Fitting a nanobody to a strand edge on a VRR-NUC domain

This site on a VRR-NUC domain-containing protein from Actinomycetes poses a mixed chemical problem. A strand offers backbone groups that can hydrogen-bond, while the surface beside it carries aliphatic and aromatic side chains and a histidine at the end of a helix. A binder has to cover the nonpolar surface without stripping water from polar groups and leaving them unpaired.

Target sequence: MLEKHLETTLKKAVENAGGWCIKLVSPGLAGMPDRLCLMNGRAVFVEVKQPGKHPRPLQLHRMNQLRRHGFTTLVVDEPVKIKEVLDALQTP

Starting nanobody: QLQLVESGGGLVQAGGSMRLSCAASGTGRIIMMGWHRQAPGKQRELVARIFLGKIYYDDSVKGRFTISRDNTKNTVYLQMNSLKVEDTAVYYCAAMAIVRVGDEDEVWYYWGQGTQVTVSS

This is the structural model for those sequences.
């Protein structure tokens, strides 16, 4: 399964739930997650990975920085993980 | 596309106060504005931000710094009180905005050029 297909599946799932899943572009700040998902005033940063692949060290560092500053971050490396994103966007 | 222009930096005595301003101009729907800083020999780190109406402060500045936003001018401010020598850094304005690229939306992260804040003992 290509990473792009999983990313598209995530986007459609968030949109079908009434949310917004937007590509994140961060020039000058390497290692930022691929997507910013928004719903109900909540935000989740999502790193999408091909199955069997893991975030690179800089990507892990960025996700840790985001979490320390109050952001939710998740890794989606298979379709079942998309439910975790939806749960985070819908949980108070 | 957005341009971010900081102003208000300079030299200040420890214990003093300073107010930074950052004006955003251009196109896009701004969903976050905030401030980062970079001290000599350190990485750029978040100081404060307003994101979807929610305010966050780094622990090192809580109670001393106040972030605010004037939506009519697309301008964010950082009021810095009780300044310490450790606050010496280049302060960067940052924003995230939703922009249309082709037939899809993207969220883009933008930076200002930075303004120097120097706190003398």
């Amino acid at each position: 399964m290509l990473e792009k297909h999983l990313e598209t599946t995530l986007k459609k799932a968030v949109e079908n739930a009434g949310g917004w899943c937007i590509k994140l572009v961060s020039p000058g700040l390497a290692g930022m997650p691929d997507r910013l998902c928004l719903m109900n005033g909540r935000a989740v940063f999502v790193e999408v990975k091909q199955p069997g692949k893991h975030p690179r060290p800089l990507q892990l560092h960025r996700m840790n920085q985001l979490r320390r500053h109050g952001f939710t971050t998740l890794v989606v490396d298979e379709p079942v993980k998309i439910k975790e994103v939806l749960d985070a966007l819908q949980t108070p | 596309q957005l341009q971010l222009v900081e102003s208000g930096g300079g030299l200040v005595q420890a214990g003093g106060s300073m107010r930074l301003s950052c004006a955003a101009s251009g196109t896009g729907r701004i969903i976050m504005m905030g401030w980062h800083r970079q001290a000599p020999g350190k990485q750029r780190e978040l100081v404060a931000r307003i994101f979807l109406g929610k305010i966050y402060y780094d622990d090192s500045v809580k109670g001393r710094f106040t972030i605010s936003r004037d939506n009519t001018k697309n301008t964010v401010y950082l009021q810095m009180n009780s300044l310490k020598v450790e606050d010496t850094a280049v302060y960067y304005c940052a924003a995230m905005a939703i922009v249309r690229v082709g037939d899809e939306d993207e969220v883009w992260y933008y930076w200002g050029q930075g303004t120097q804040v120097t706190v003398s003992s």

Residues are numbered sequentially along each chain, not by an antibody scheme. Every structure here, and every gain, loss or neutral effect, is a computed estimate rather than a measurement.

At the start, Val107 and Tyr109 in the binder's CDR3 loop pair with the backbone of target Lys23 and Val25. In CDR2, Arg49, Phe51 and Tyr56 gather around target His69, Gly70 and Phe71. All substitutions are in the binder, and each mutant is made from and compared with the current lead, initially this design.

What does Arg49Leu + Val107Ile do?

Prediction: The modelled interface is about as good as before. Leu49 still rests against target Phe71 but cannot make arginine's hydrogen bond to the target His69 backbone. Ile107 preserves valine's strand pairing and its packing with target Ile22, Leu24 and Leu36. Both substitutions seem tolerated, though their effects could cancel, and neither is kept.

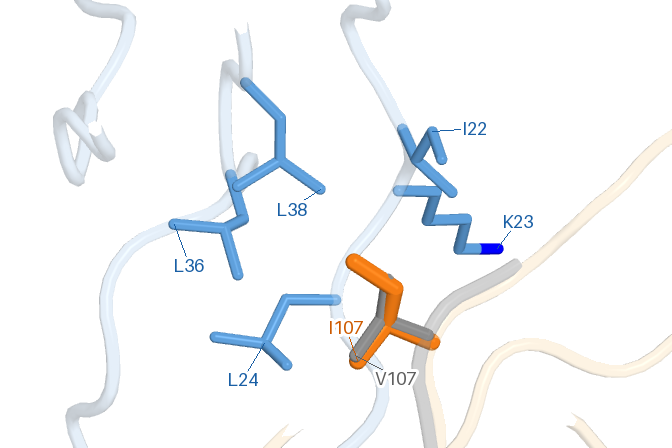
Val107Ile beside target Ile22, Leu24 and Leu36, with the old side chain gray, the new one orange and target residues blue. Here and below, any dashes link polar atoms that lie close in one sampled model; a bond that most other predictions lack is treated as absent in the text.

How does Tyr56Arg + Val99Ser + Trp108Gln fare?

Prediction: It is computed to be roughly neutral, so the starting design stays. Arg56 keeps target Gly70 but loses His69, Gln108 keeps target Val25 but loses Pro27, and position 99 has no lasting contact either way. Binder Tyr109 releases the strand, while binder Leu52 gains target Gly41, which may partly compensate.

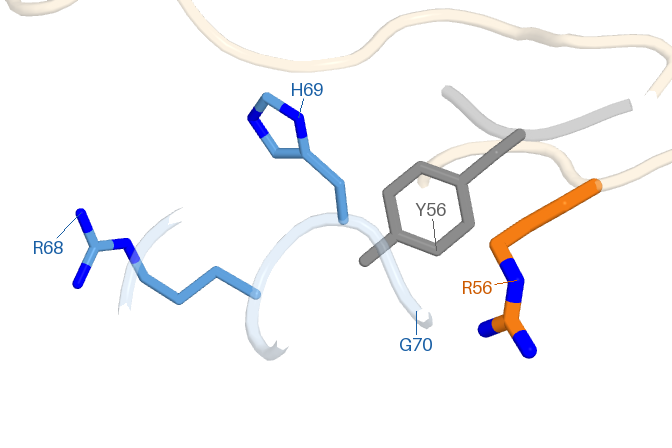
Tyr56Arg with target Arg68, His69 and Gly70.

What follows from Tyr56Phe + Asp58Gly + Tyr109Thr?

Prediction: This is a predicted gain, and all three substitutions pass into the current lead. Thr109 retains the backbone bond to target Val25 and adds a hydrogen bond to target Ser26, plausibly because its hydroxyl sits near the main chain. Phe56 covers target His69 and Gly70 without tyrosine's hydroxyl, position 58 stays off the target, and binder Met96 now meets target Phe45. The credit cannot be assigned to one substitution.

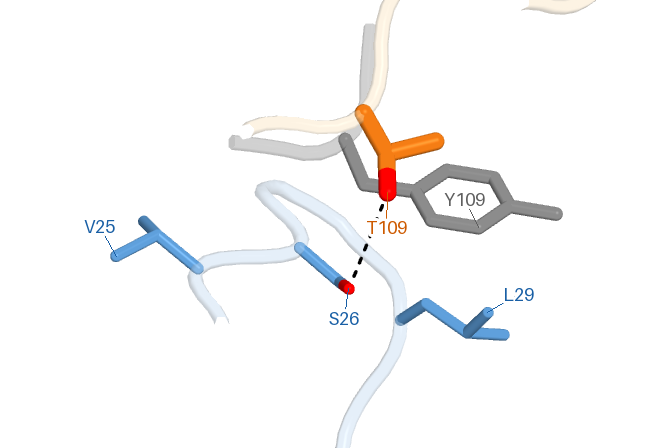
Tyr109Thr with target Val25, Ser26 and Leu29.

What is the effect of Leu52Gln + Phe56Tyr, both in CDR2?

Prediction: The pair is computed to be strongly unfavorable, and no reliable binding arrangement emerges. Leu52 only grazes target Leu38, Gly41 and Arg42 in the current lead. Since tyrosine at 56 is accommodated in the starting design, suspicion falls on the polar glutamine, but such light contacts hardly explain so large a loss.

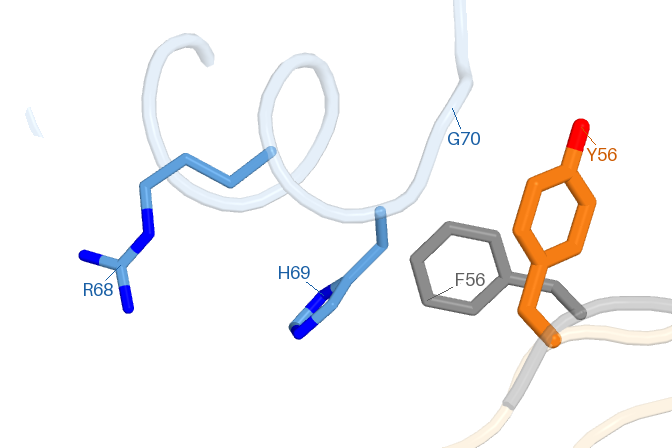
Phe56Tyr near target Arg68, His69 and Gly70.

Where does Phe56Asn + Thr109Leu land?

Prediction: It comes out far behind. Asn56 gives up the ring's contacts with target His69 and Gly70. Leu109 holds the backbone bond to target Val25 but has no hydroxyl to offer target Ser26. Both loops thus surrender something, and a new contact between binder Arg29 and target Trp20 apparently cannot make up for it.

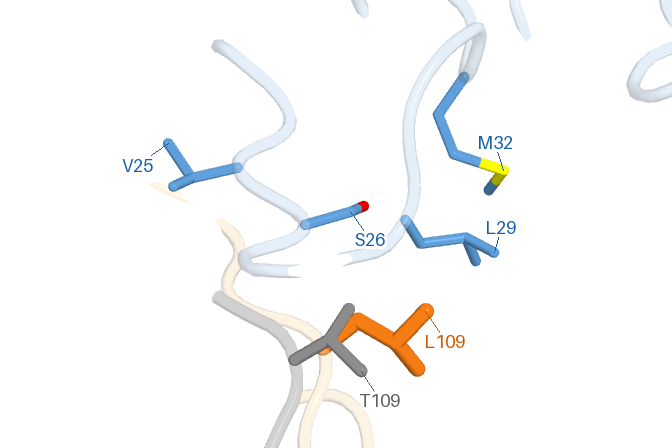
Thr109Leu with target Val25, Ser26, Leu29 and Met32.

What happens with Phe56Ser + Ile98Glu + Thr109Tyr?

Prediction: A large loss is predicted, with the binder's placement left uncertain. In the current lead, Ile98 of CDR3 lies against target Trp20 and Ile22, where a carboxylate would probably be costly to bury. Serine also removes the ring beside target His69, and position 109 reverts to tyrosine, so the causes cannot be separated.

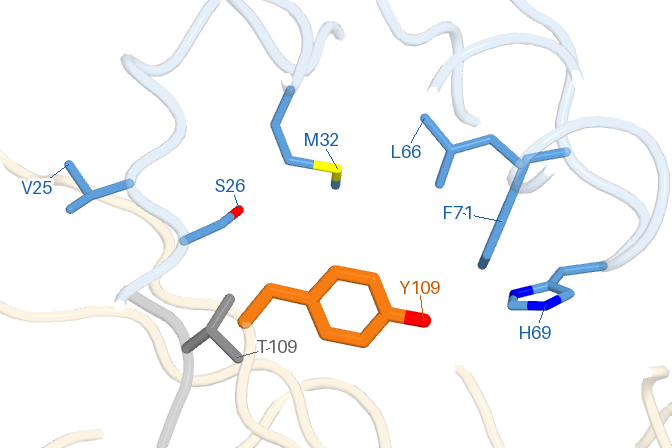
Thr109Tyr with target residues including Val25, Ser26 and Met32.

How does the interface respond to Ile31Val + Trp108Val?

Prediction: The modelled interface deteriorates sharply. Trp108 spans target Val25 and Pro27, whereas the smaller valine only brushes Val25. In CDR1, Val31 loses isoleucine's faint touch on target Leu36 and Leu38. The binder shifts, drawing its Leu46 and Arg49 off target His69 and bringing its Leu52 onto target Leu36 and Phe71. The lost bulk may help seat the current lead.

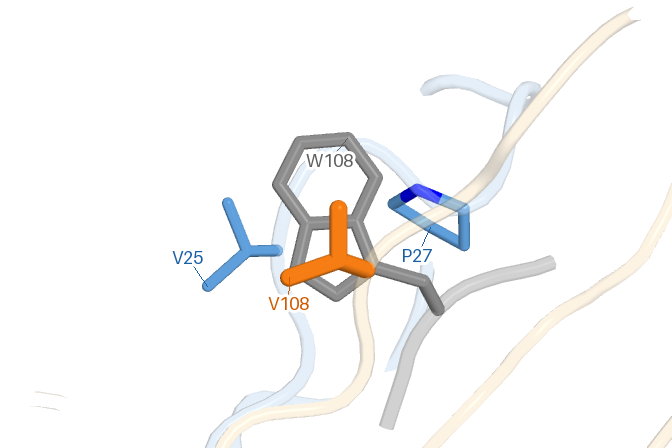
Trp108Val beside target Val25 and Pro27.

What comes of Arg29Asn + Val107Leu + Thr109Leu?

Prediction: The mutant is expected to reduce affinity greatly, and its docking is unresolved. Val107 and Thr109 both pair with the target strand, and both branch at the beta carbon, a shape that favors an extended backbone. Leucine branches farther out and may support that pairing less well. Arg29 in CDR1 only skims target Trp20 beforehand, though its replacement could contribute.

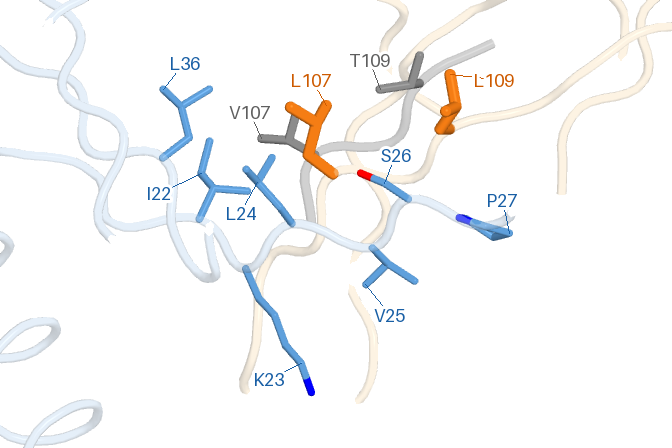
Val107Leu + Thr109Leu along target Ile22 through Pro27.

And Phe51Tyr + Phe56Lys?

Prediction: It falls far behind, yielding no dependable model of the complex. Phe51 in the current lead sits against target Ala43 and Phe71, a nonpolar spot where an added hydroxyl might lack a partner. Lysine replaces the flat ring at target His69 and Gly70, but positive charge alone is a weak explanation, since Arg56 appears in a neutral mutant.

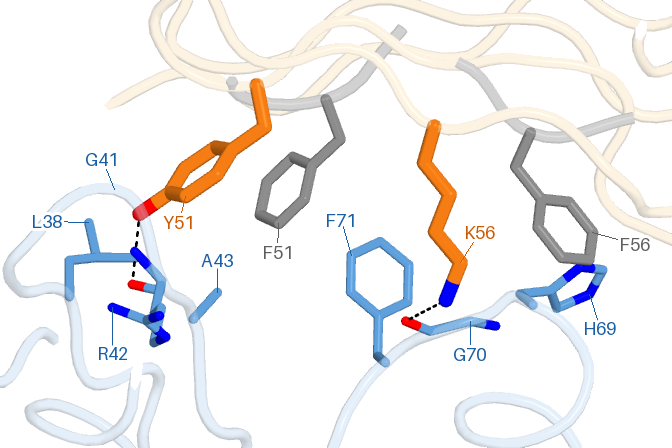
Phe51Tyr + Phe56Lys with target Ala43, His69, Gly70 and Phe71.

How does Asp105Leu + Val107Ile + Thr109Tyr compare?

Prediction: This set of CDR3 substitutions is computed to be unfavorable. Leu105 packs against target Ile22, which aspartate scarcely reaches, and Ile107 retains valine's contacts. Tyr109 keeps its backbone pairing but forfeits the hydrogen bond to target Ser26. That is the clearest loss of contact, although the mutant does not isolate it.

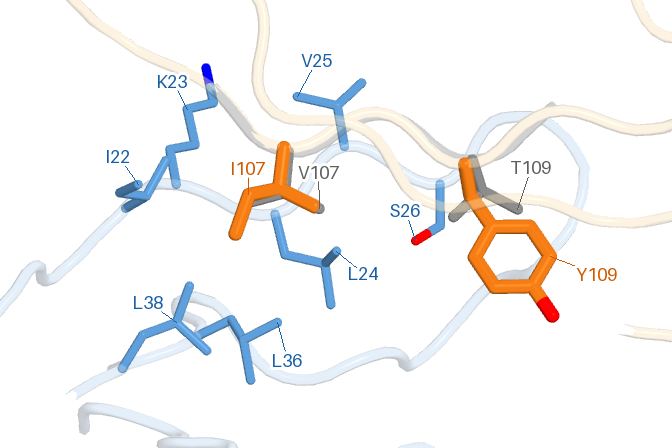
Val107Ile + Thr109Tyr with target Ile22 through Ser26 and Leu36.

What does Phe56Thr + Val107Phe bring?

Prediction: The result is a large predicted loss, without a trustworthy bound structure. Val107 fits against target Ile22, Leu24 and Leu36 while its backbone bonds to the strand, so a phenyl ring might pry the backbones apart. Threonine at 56 also offers less surface to target His69 and Gly70.

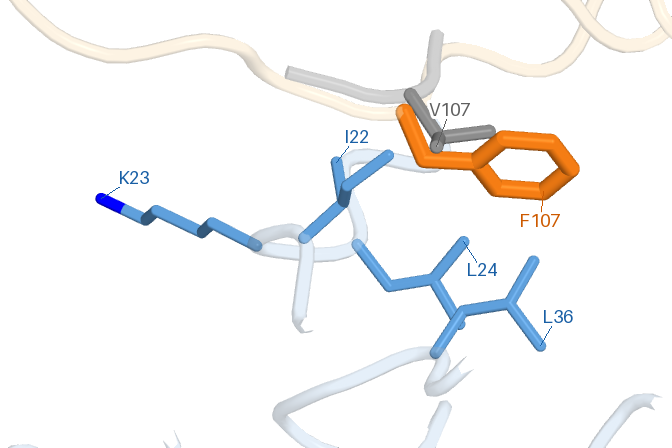
Val107Phe among target Ile22, Lys23, Leu24 and Leu36.

Which way does Phe56Asn + Trp108Leu go?

Prediction: Affinity is expected to fall steeply. Asn56 hydrogen-bonds to target His69 but leaves Gly70, and Leu108 holds neither target Val25 nor Pro27. The binder moves, its Leu46 and Arg49 losing their contacts as its Leu52 reaches target Leu36 and Leu38. The similar shift with Val108 suggests that aliphatic side chains stand in poorly for this tryptophan.

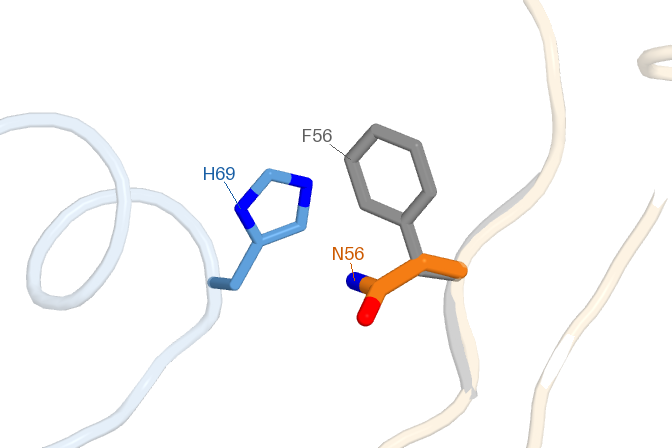
Phe56Asn beside target His69.

What should be expected of Arg49Ser + Trp108Phe + Thr109Leu?

Prediction: The modelled interface deteriorates. Ser49 no longer reaches target His69 or Phe71, and Phe108 leaves target Val25 and Pro27. Leu109 loses its bonds to target Val25 and Ser26 and merely grazes target Gly28. As the binder repositions, its Phe51 trades target Ala43 for Phe45. Loosening both loops together is a plausible cause.

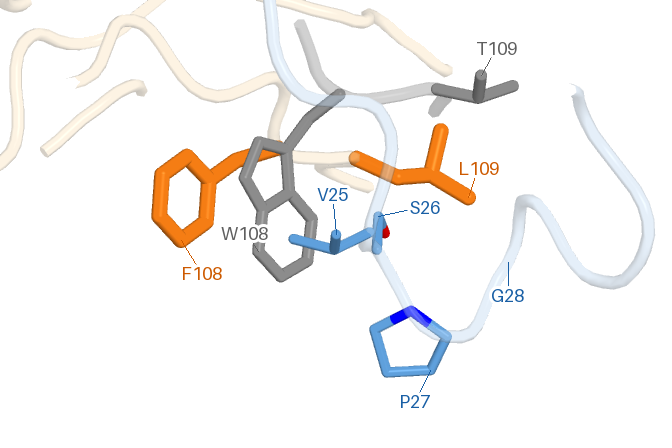
Trp108Phe + Thr109Leu with target Val25 through Gly28.

How does Phe51Leu + Asp105Leu turn out?

Prediction: It comes out ahead and becomes the current lead. Leu51 keeps target Phe71 while releasing Ala43, and Leu105 lays a nonpolar side chain on target Trp20 in place of a barely engaged carboxylate. The binder resettles: its Leu52 and Lys54 meet target Phe71 and its framework His36 meets target Leu29, while its Leu46 and Arg49 lose their hold. Leu105 also occurs in a losing mutant, so the benefit may depend on this combination and its new seating.

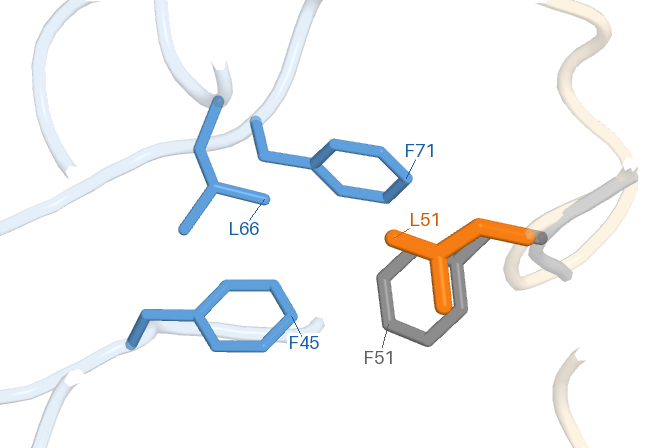
Phe51Leu with target Phe45, Leu66 and Phe71.

What results from Lys54Val + Ile98Val + Val107Tyr?

Prediction: These substitutions are computed to be highly unfavorable, and the binder cannot be placed with confidence. The valines shorten side chains that reach target Phe71 from position 54 and target Ile22 from position 98. Tyr107, like Phe107 earlier, may be too bulky to sit by target Ile22 and Leu24 with the strands paired.

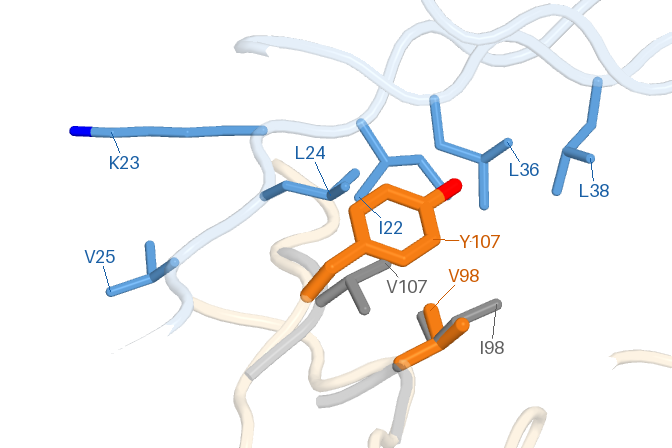
Ile98Val + Val107Tyr with target Ile22 through Val25, Leu36 and Leu38.

What about Lys54Leu + Phe56Ser + Glu106Trp?

Prediction: The predicted loss is severe, and no convincing complex forms in the model. Glu106 lies along target Lys23 in the current lead, and tryptophan swaps its complementary charge for bulk. Meanwhile Ser56 removes the ring at target His69, and Leu54 alters a partner of target Phe71. Any of these could matter.

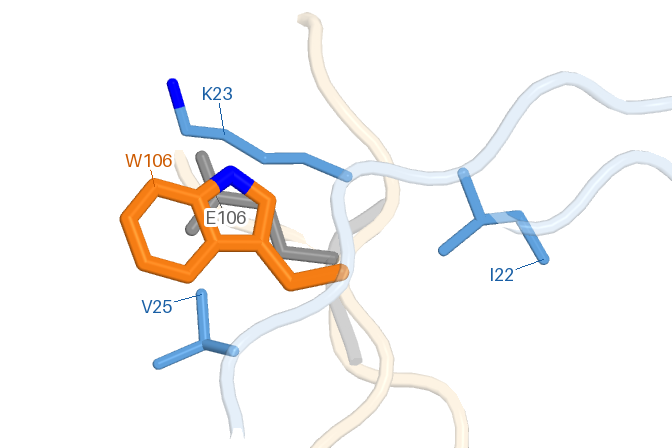
Glu106Trp near target Ile22, Lys23 and Val25.

How does Arg49Asn + Lys54His + Phe56His perform?

Prediction: It trails the current lead by a wide margin. His54 stays against target Phe71, His56 stays against target His69, and both gain hydrogen bonds to that target histidine. Position 49 remains marginal. Binder Thr109 regains its bond to target Ser26, while binder His36 loses target Leu29. These contacts do not readily explain the loss, and they show that added hydrogen bonds need not improve a prediction.

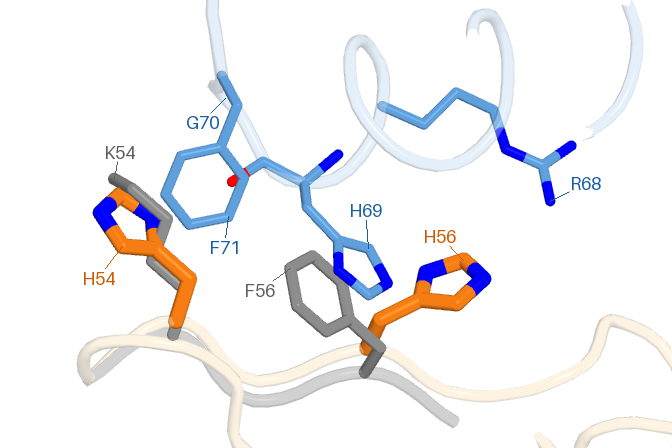
Lys54His + Phe56His with target Arg68 through Phe71.

The best design overall carries Phe51Leu + Tyr56Phe + Asp58Gly + Asp105Leu + Tyr109Thr. It comes out far ahead of the start in the prediction, with a confidently modelled interface.

Final sequence: QLQLVESGGGLVQAGGSMRLSCAASGTGRIIMMGWHRQAPGKQRELVARILLGKIFYGDSVKGRFTISRDNTKNTVYLQMNSLKVEDTAVYYCAAMAIVRVGDELEVWTYWGQGTQVTVSS

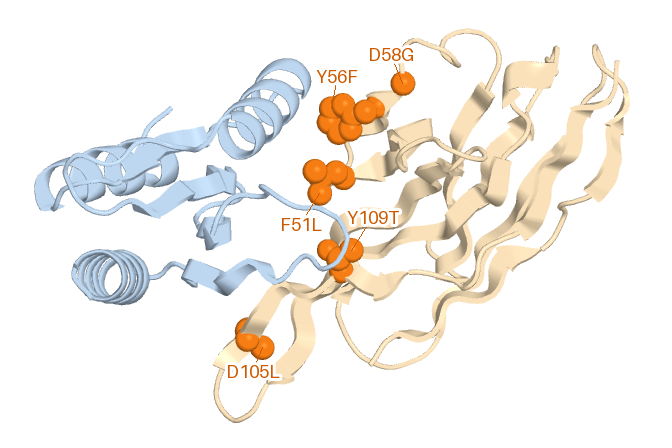
The whole final complex, with the target pale blue, the binder pale orange and side chains that differ from the start as orange spheres.

For this target, the predictions favor a CDR3 that pairs with the backbone of target Lys23 and Val25 through compact, beta-branched residues: valine or perhaps isoleucine at 107, and threonine at 109. The threonine's bond to target Ser26 is absent from the best design, so it appears optional. Around this core, binder Ile98, Leu105 and Trp108 supply nonpolar cover for target Ile22, Trp20 and Val25, respectively. Binder Glu106 lies by target Lys23, and binder Glu104 forms a salt bridge with target Lys11, although target Glu15 puts a like charge nearby. Framework His36 and Trp111 cover target Leu29.

In CDR2, the predictions favor Leu51, Leu52 and Lys54 around target Phe71, with Phe56 against target His69, while the contacts of binder Arg49 seem dispensable. They argue against aromatic rings at 107, leucine at 109, aliphatic residues at 108, a charge at 98 and small polar residues at 56. Because every mutant combines substitutions, each preference is an inference from the overall pattern.